Scientist: The target is a maleylpyruvate isomerase family mycothiol-dependent enzyme from Sphingomonas paeninsulae, possibly one domain of it: MALETAALTFDTDEKIDWFGPPMRISRLFAARQMEVWCYGQDVYDTFGVKRINADRIRQVVDFGVRTRRFAFDINGLDVPTAPEVSLSSPGGEVWHWGDAQAVERIYGTAEQFALVVTQRRNIEDTSLVVQGDGAAKWMTIAQTIAGGPFTPPRPGLRI

The starting binder is a nanobody, numbered sequentially rather than by an antibody scheme: QVQLQESGGGLVQAGGSLRLSCAASGRTSEILIMGWFRQAPGKEREFVATIILVVGRTYYTDSVKGRFTISRDNAKNTVYLQMNSLKPDDTAVYYCAALNGKYPNFEVAEDYNYWGQGTQVTVSS

Predicted complex (target, then binder):
């Protein structure tokens, strides 16, 4: 709440000092929103309560897509061709990223994609449909948090 | 587990239209993809159309593009194949199929887990 209110009152293109190199205010807030979402998910998972998401989750998904290269880089892997990503939103829209003519593809719900890219679920515990070796690899190594590389929970551990 | 029931087949003159339906029942929540295959006498079963249920993305074999439309009604666990501008070459038994695999080749019949009994479509000249 307070962080979102502050973001609405700043020029989002302005750079500010941070613990590391300066970054755009808009990216700082996007990373924070993603982190808050992740911590919330940890609470839901701890209590075994299914989370109800709203279309605001698009920010988490978008951050996950934008960190694809980062995930390959920190794992010392060559970055493969990006897949098309098409996701059903909590509100019933379909969201798209990537080239519509891409040969590799990821389809599913935005909620399950967000869980995978934030390492709150293993890809094998989702119903995401994945075509292509690069897309499949991405779903095993995706990471939105700096540091690492980190690994997702084992299949069956967080469901 | 999952049962698929096709309907809507029949005899139609060339240039005509038919609408096929496939109702899924049983443990339908695990189905990720539904599609249609067809088999003409003396030929192998061939891919016709598929739909990714969660996002509505569709794919078609080249010979039916622009004439056939696959669609879904997720509330009824049903997919449809609207077949327009029918040709004698479209004569075949049409099979509904469903799959729950994460890494599919959706044009390959062997990747599909569940099949209907088939419905005959006959297009007369």
């Amino acid at each position: 709440m307070a962080l979102e209110t502050a973001a609405l009152t700043f020029d989002t293109d302005e750079k500010i000092d941070w613990f590391g190199p300066p970054m755009r205010i808009s990216r700082l807030f996007a990373a924070r929103q993603m982190e808050v979402w992740c911590y919330g998910q940890d609470v839901y998972d701890t209590f075994g309560v299914k989370r109800i998401n709203a279309d605001r989750i698009r920010q988490v998904v978008d951050f996950g897509v934008r960190t694809r290269r980062f995930a390959f880089d920190i794992n010392g892997l060559d970055v493969p061709t990006a897949p098309e990503v098409s996701l059903s939103s909590p509100g019933g829209e379909v969201w798209h990223w990537g080239d519509a003519q891409a040969v590799e593809r990821i389809y599913g719900t935005a909620e399950q994609f967000a869980l995978v890219v934030t390492q709150r679920r293993n890809i094998e515990d989702t119903s995401l449909v994945v075509q292509g070796d690069g897309a499949a690899k991405w779903m095993t190594i995706a990471q939105t948090i700096a540091g690492g590389p980190f690994t997702p929970p084992r299949p069956g551990l967080r469901i | 587990q999952v049962q698929l029931q096709e309907s809507g087949g029949g005899l139609v003159q060339a240039g005509g239209s038919l609408r096929l339906s496939c109702a899924a029942s049983g443990r339908t929540s695990e189905i990720l993809i539904m599609g249609w295959f067809r088999q003409a006498p003396g030929k192998e079963r061939e891919f016709v159309a598929t739909i990714i249920l969660v996002v509505g993305r569709t794919y078609y074999t080249d010979s039916v593009k622009g004439r056939f439309t696959i669609s879904r009604d997720n509330a009824k666990n049903t997919v449809y194949l609207q077949m327009n501008s029918l040709k004698p070459d479209d004569t075949a038994v049409y099979y509904c199929a469903a799959l729950n695999g994460k890494y599919p080749n959706f044009e390959v019949a062997e990747d599909y887990n569940y099949w209907g009994q088939g419905t005959q479509v006959t297009v007369s000249s």

How does it sit?

Colleague: Its CDR2 lies on the target's strands around Ser88 and Tyr107, while CDR3 follows the target's loop and strand from Ile123 to Gln131. Leu32 in CDR1 touches that stretch too. Every structure and binding effect here is computed, not measured.

Scientist: The binder's Leu32 rests against the target's Ser127 and Val129. Suppose we change Leu32 to Lys. Would it bind more poorly?

Colleague: No, it's predicted to bind better, and becomes the current lead. Lysine keeps both contacts, and its charged tip may suit this polar edge. In CDR2, Tyr59 gains a hydrogen bond to the target's Glu84 while Arg57 loses one to its Tyr107, so the benefit may be indirect.

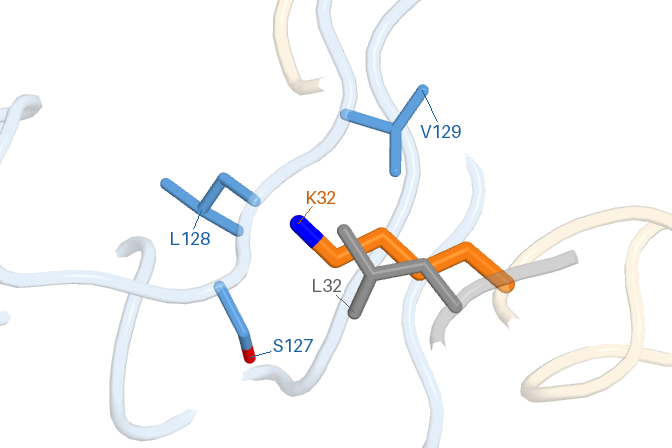
Leu32 to Lys beside the target's Ser127 and Val129, with the old side chain gray, the new one orange and target residues blue. Throughout, dashed lines are the polar contacts of just the one model drawn; the text goes by what most predictions agree on, which may be fewer bonds.

Scientist: Val55 in CDR2 nestles among the target's Ser86, Leu87, Ser88, Val94 and Tyr107. What's the net effect of Val55 to Met?

Colleague: A large predicted loss, with no reliable binding position. Methionine is probably too long for a spot that fits valine.

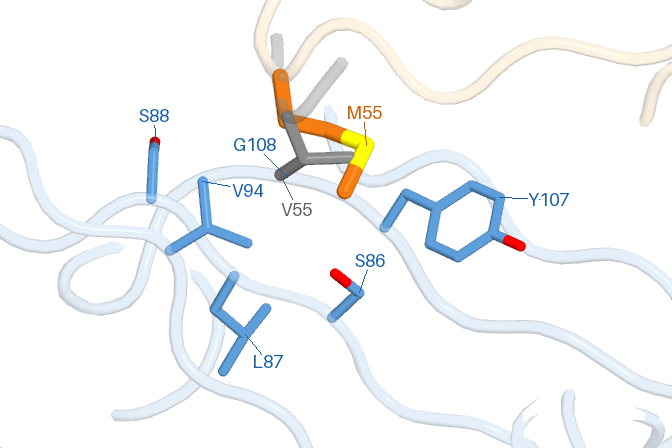
Val55 to Met near the target's Ser86, Ser88 and Val94.

Scientist: Lys102 in CDR3 touches the target's Ile123 and Glu124, and hydrogen-bonds to its backbone at Ile123, Thr126, Leu128 and Val130. Does binding rise after Lys102 to Trp?

Colleague: No, predicted binding falls sharply, and the mutant's placement is uncertain. Tryptophan presumably can't replace an amine that serves several backbone oxygens at once.

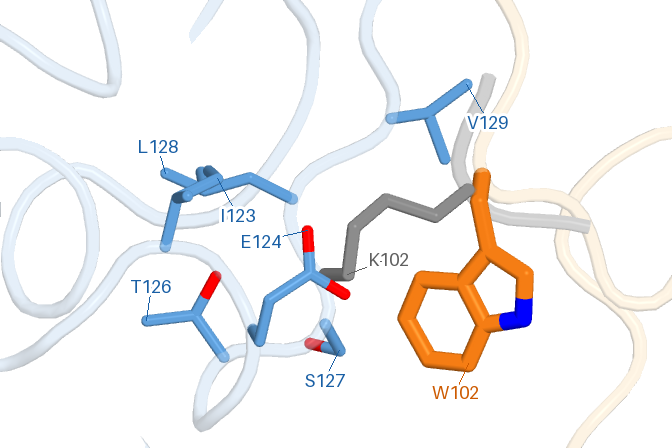
Lys102 to Trp, overlaid on the earlier pose, by the target's Ile123, Thr126 and Leu128.

Scientist: Suppose the change at that loop is Lys102 to Arg. A poorer binder?

Colleague: Yes, a poorer one in the prediction. Arginine bonds to the target's backbone at Glu124 instead of Leu128, and the binder's Tyr103 loses contact with Glu124. The broader tip seems to disturb the fit despite keeping the charge.

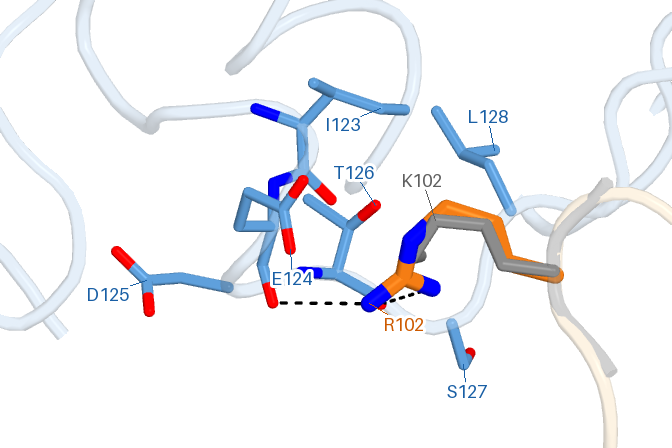
Lys102 to Arg beside the target's loop from Ile123 to Leu128.

Scientist: Pro104 in CDR3 leans on the target's Val129. What's the net effect of Pro104 to Val?

Colleague: A predicted gain, so the current lead now carries Lys32 and Val104. Valine forms a backbone hydrogen bond with the target's Val130, and the binder's Asn105 and Phe106 add contacts with Gln131. Proline lacks a backbone NH, so valine, which has one and favors extended conformations, probably pairs better with this strand.

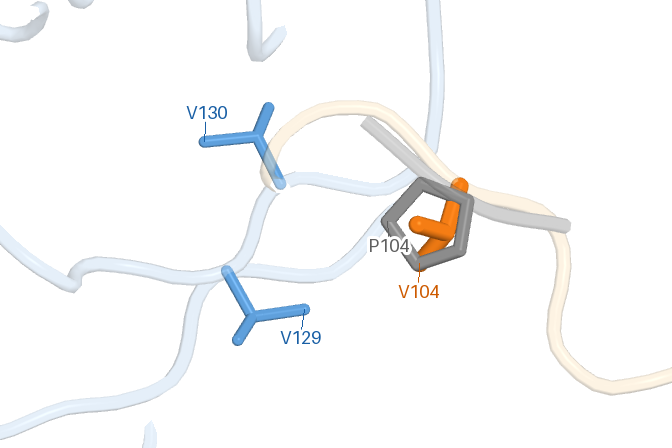
Pro104 to Val next to the target's Val129 and Val130.

Scientist: Val54 in CDR2 sits against the target's Gly108. Does binding rise after Val54 to His?

Colleague: No, it's predicted to fall steeply. Histidine leaves Gly108 and only grazes the target's Ser88. Glycine exposes flat backbone, which a compact nonpolar group likely covers better than a polar ring.

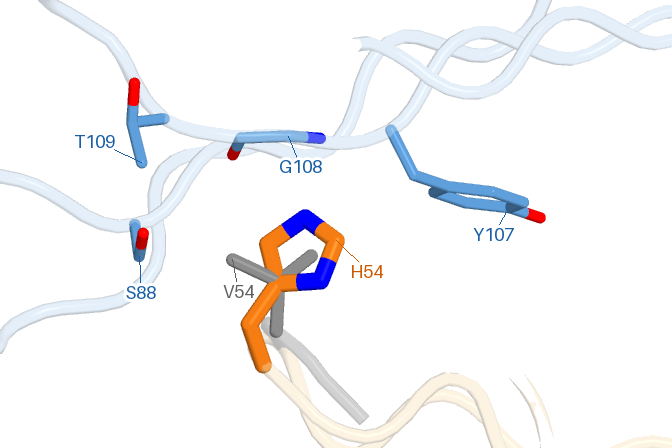
Val54 to His near the target's Ser88 and Gly108.

Scientist: Arg57 in CDR2 forms a salt bridge with the target's Glu84, bonds to its Ala100 backbone and lies against its Tyr107. Would Arg57 to Tyr make a poorer binder?

Colleague: Yes, binding is expected to weaken. Tyrosine touches the target's Ser86, Val94 and Tyr107, but both polar links go, as does the bond from the binder's Tyr59 to Glu84. Extra packing apparently can't replace the charge pairing.

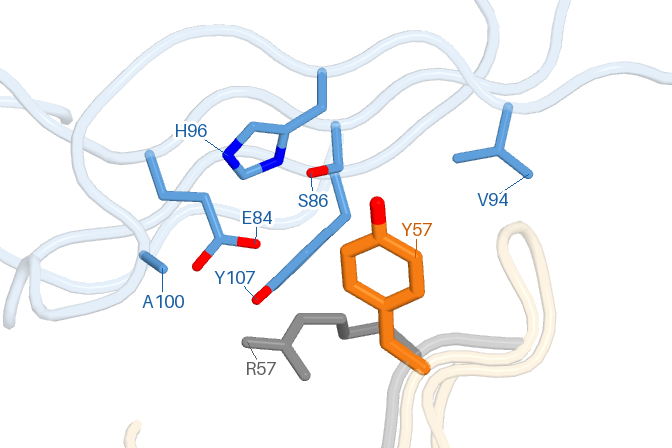
Arg57 to Tyr among the target's Glu84, Val94 and Tyr107.

Scientist: In the current lead, Val55 contacts the target's Ser86, Leu87, Ser88 and Val94. What's the net effect of Val55 to Met with Val104 present?

Colleague: Again a large predicted loss. This time there is a pose, where methionine keeps only Ser86 and Val94, consistent with a longer chain seating badly.

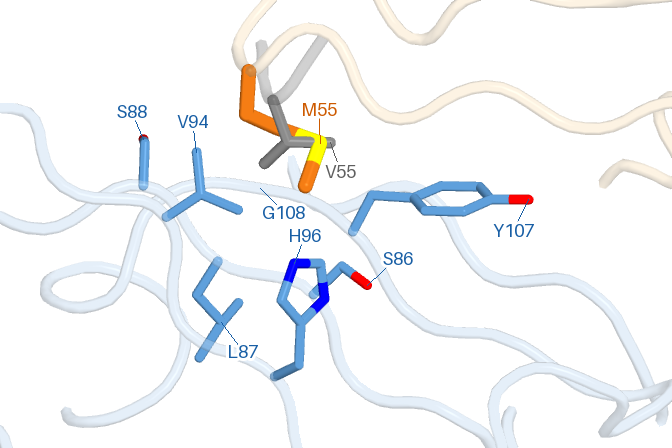
Val55 to Met by the target's Ser86, Leu87, Ser88 and Val94.

Scientist: Lys102 still bonds to the target's loop backbone. Does binding rise after Lys102 to Trp in this background?

Colleague: No, the computed binding falls. The ring contacts the target's Ile123, Glu124, Val130 and Ala136, but lysine's side-chain hydrogen bonds vanish. The binder's Lys32 picks up backbone bonds to Thr126 and Leu128, apparently without making up the difference.

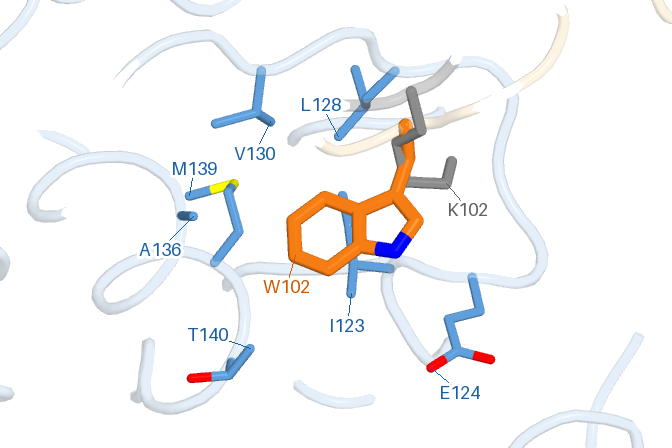
Lys102 to Trp among the target's Ile123, Glu124, Val130 and Ala136.

Scientist: Gly101 in CDR3 only brushes the target's Val129. Would Gly101 to Ala make a poorer binder?

Colleague: No, it's predicted to be about as good, and the current lead stays. Alanine hardly reaches the target either. The binder's Val104 gains contact with Val129 while Phe106 loses its bond to Gln131, perhaps an even trade.

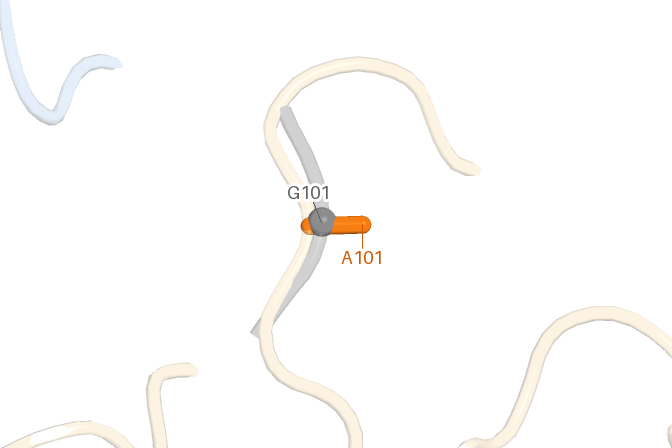
Gly101 to Ala, with no target residue close enough to draw.

Scientist: Back to Val55, on the target's strands at Leu87 and Val94. What's the net effect of Val55 to Ser?

Colleague: A heavy predicted loss, without a dependable pose. Serine is smaller and polar, and likely leaves the patch poorly covered. Taken with methionine, that suggests both shape and nonpolar character matter.

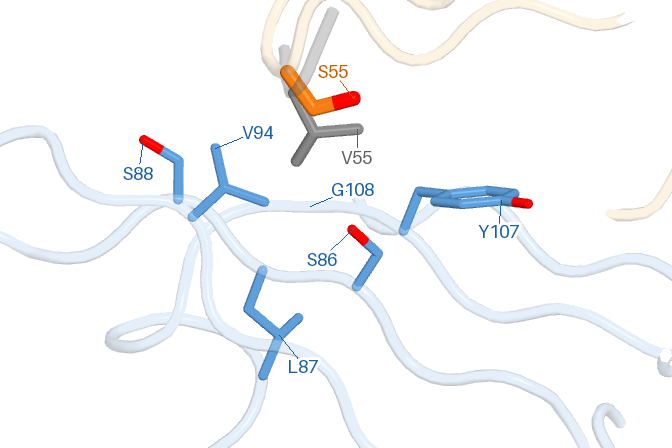
Val55 to Ser, overlaid on the earlier pose, near the target's Leu87, Ser88 and Val94.

Scientist: Its neighbor Val54 covers the target's Gly108. Does binding rise after Val54 to Asn?

Colleague: No, it drops a long way in the prediction, and no convincing pose emerges. Asparagine is near valine's size, so polarity or the lost beta branch may be the trouble, as with histidine.

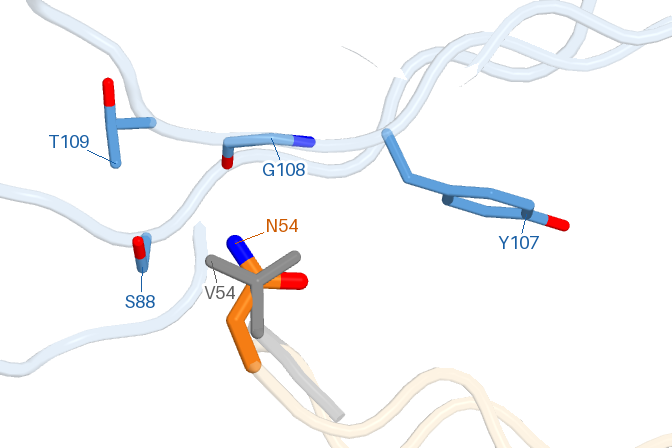
Val54 to Asn near the target's Tyr107 and Gly108.

Scientist: The binder's Val104 pairs backbone to backbone with the target's Val130. Would Val104 to Asp make a poorer binder?

Colleague: Yes, a far poorer one is predicted, with no trustworthy placement. Aspartate has a backbone NH too, so that alone isn't enough. It favors strands less, and probably puts an unwelcome charge beside the target's Val129.

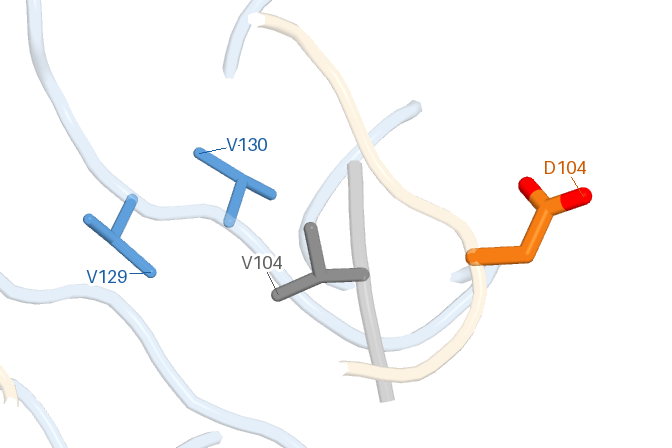
Val104 to Asp beside the target's Val129 and Val130.

Scientist: The binder's Lys32 lies against the target's Ser127 and Val129. What's the net effect of Lys32 to Tyr?

Colleague: A large predicted loss. Tyrosine touches the same residues, so the contacts don't explain it. Perhaps a rigid ring fits less easily than leucine or lysine.

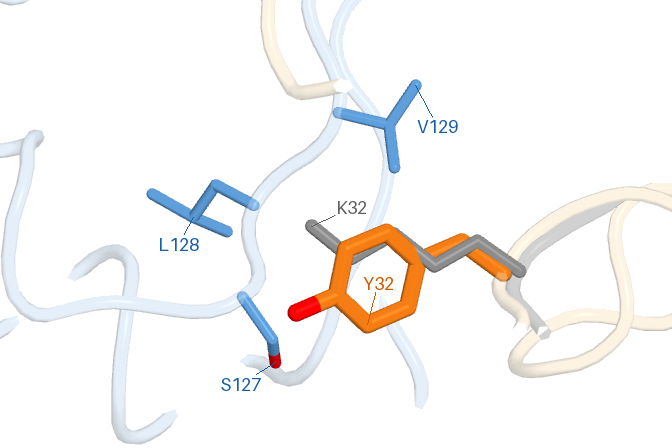
Lys32 to Tyr by the target's Ser127 and Val129.

Scientist: Lys102 reaches the target's backbone at Ile123, Thr126 and Leu128. Does binding rise after Lys102 to Arg, now alongside Val104?

Colleague: No, modelled binding falls again. Arginine swaps Leu128 for Glu124, and the binder's Tyr103 loses its hold on Glu124 as before. The loop seems to prefer lysine's compact tip.

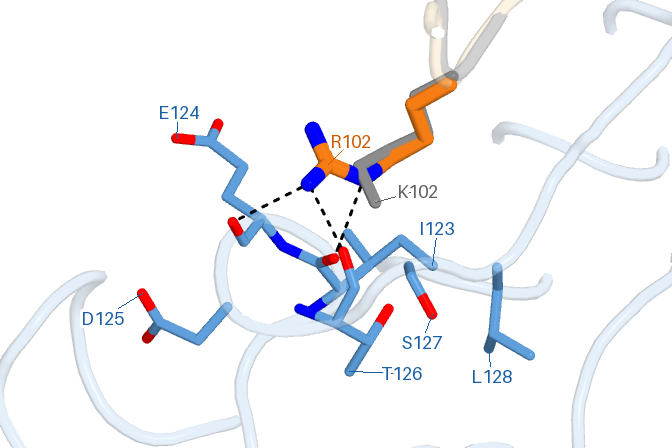
Lys102 to Arg against the target's Ile123, Glu124, Thr126 and Leu128.

Scientist: Tyr103 in CDR3 hydrogen-bonds to the target's Glu124 and rests on its Val130 and helical Ala136. Would Tyr103 to Trp make a poorer binder?

Colleague: Yes, much poorer by prediction, and it has no credible pose. Tryptophan lacks the hydroxyl and may be too wide for the space between strand and helix.

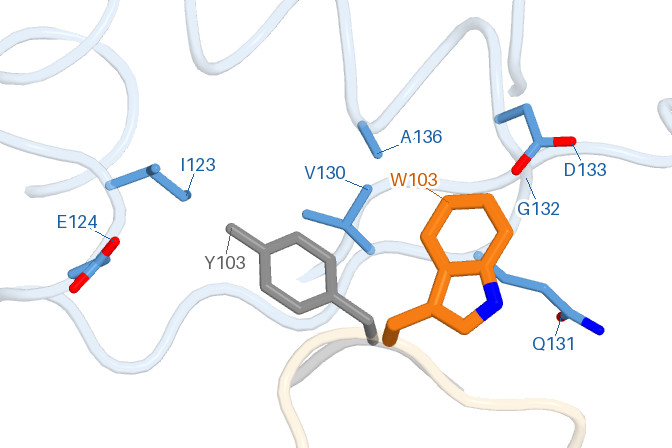
Tyr103 to Trp among the target's Glu124, Val130 and Ala136.

Scientist: Phe106 in CDR3 touches the target's Arg105 and Gln131, and its backbone bonds to Gln131. What's the net effect of Phe106 to Val?

Colleague: No net effect is predicted, so the current lead stays. The ring's contacts go, but the backbone bond survives and the binder's Glu107 gains a salt bridge with the target's Arg105, which may compensate.

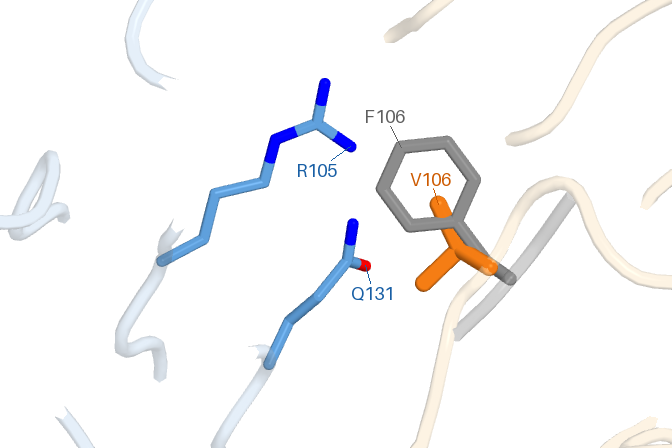
Phe106 to Val near the target's Arg105 and Gln131.

Scientist: Which design comes out best overall?

Colleague: The one with Leu32 to Lys and Pro104 to Val. It's predicted to bind far better than the start, though its modelled interface is only moderately certain.

Its sequence is: QVQLQESGGGLVQAGGSLRLSCAASGRTSEIKIMGWFRQAPGKEREFVATIILVVGRTYYTDSVKGRFTISRDNAKNTVYLQMNSLKPDDTAVYYCAALNGKYVNFEVAEDYNYWGQGTQVTVSS

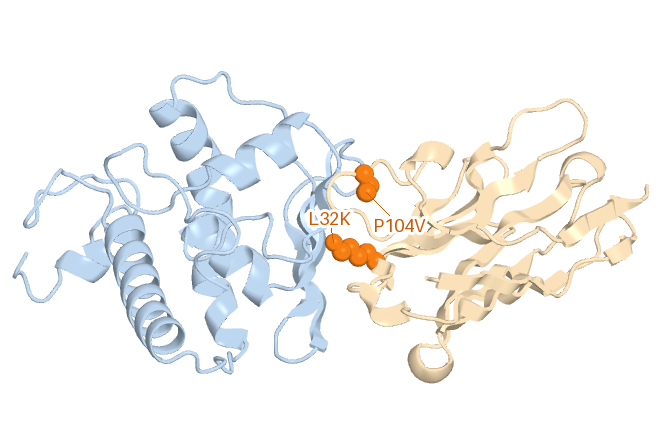
The final complex, with the target pale blue, the binder pale orange and the changed side chains as orange spheres.

Scientist: So what does this target want from a binder?

Colleague: In CDR2, the predictions favor compact, branched, nonpolar valines at 54 and 55 against the target's strands, with Arg57 pairing with its Glu84. In CDR3, they favor Lys102 for the target's loop backbone, Tyr103 for its Glu124, and Val104 for pairing with its Val130. Lysine is preferred at binder position 32, while 101 tolerates alanine and 106 valine.

They argue against rings at binder positions 32, 57 and 102, polar residues at 54 and 55, and aspartate at 104. Even similar but larger replacements, methionine at 55, arginine at 102 and tryptophan at 103, are predicted to weaken binding.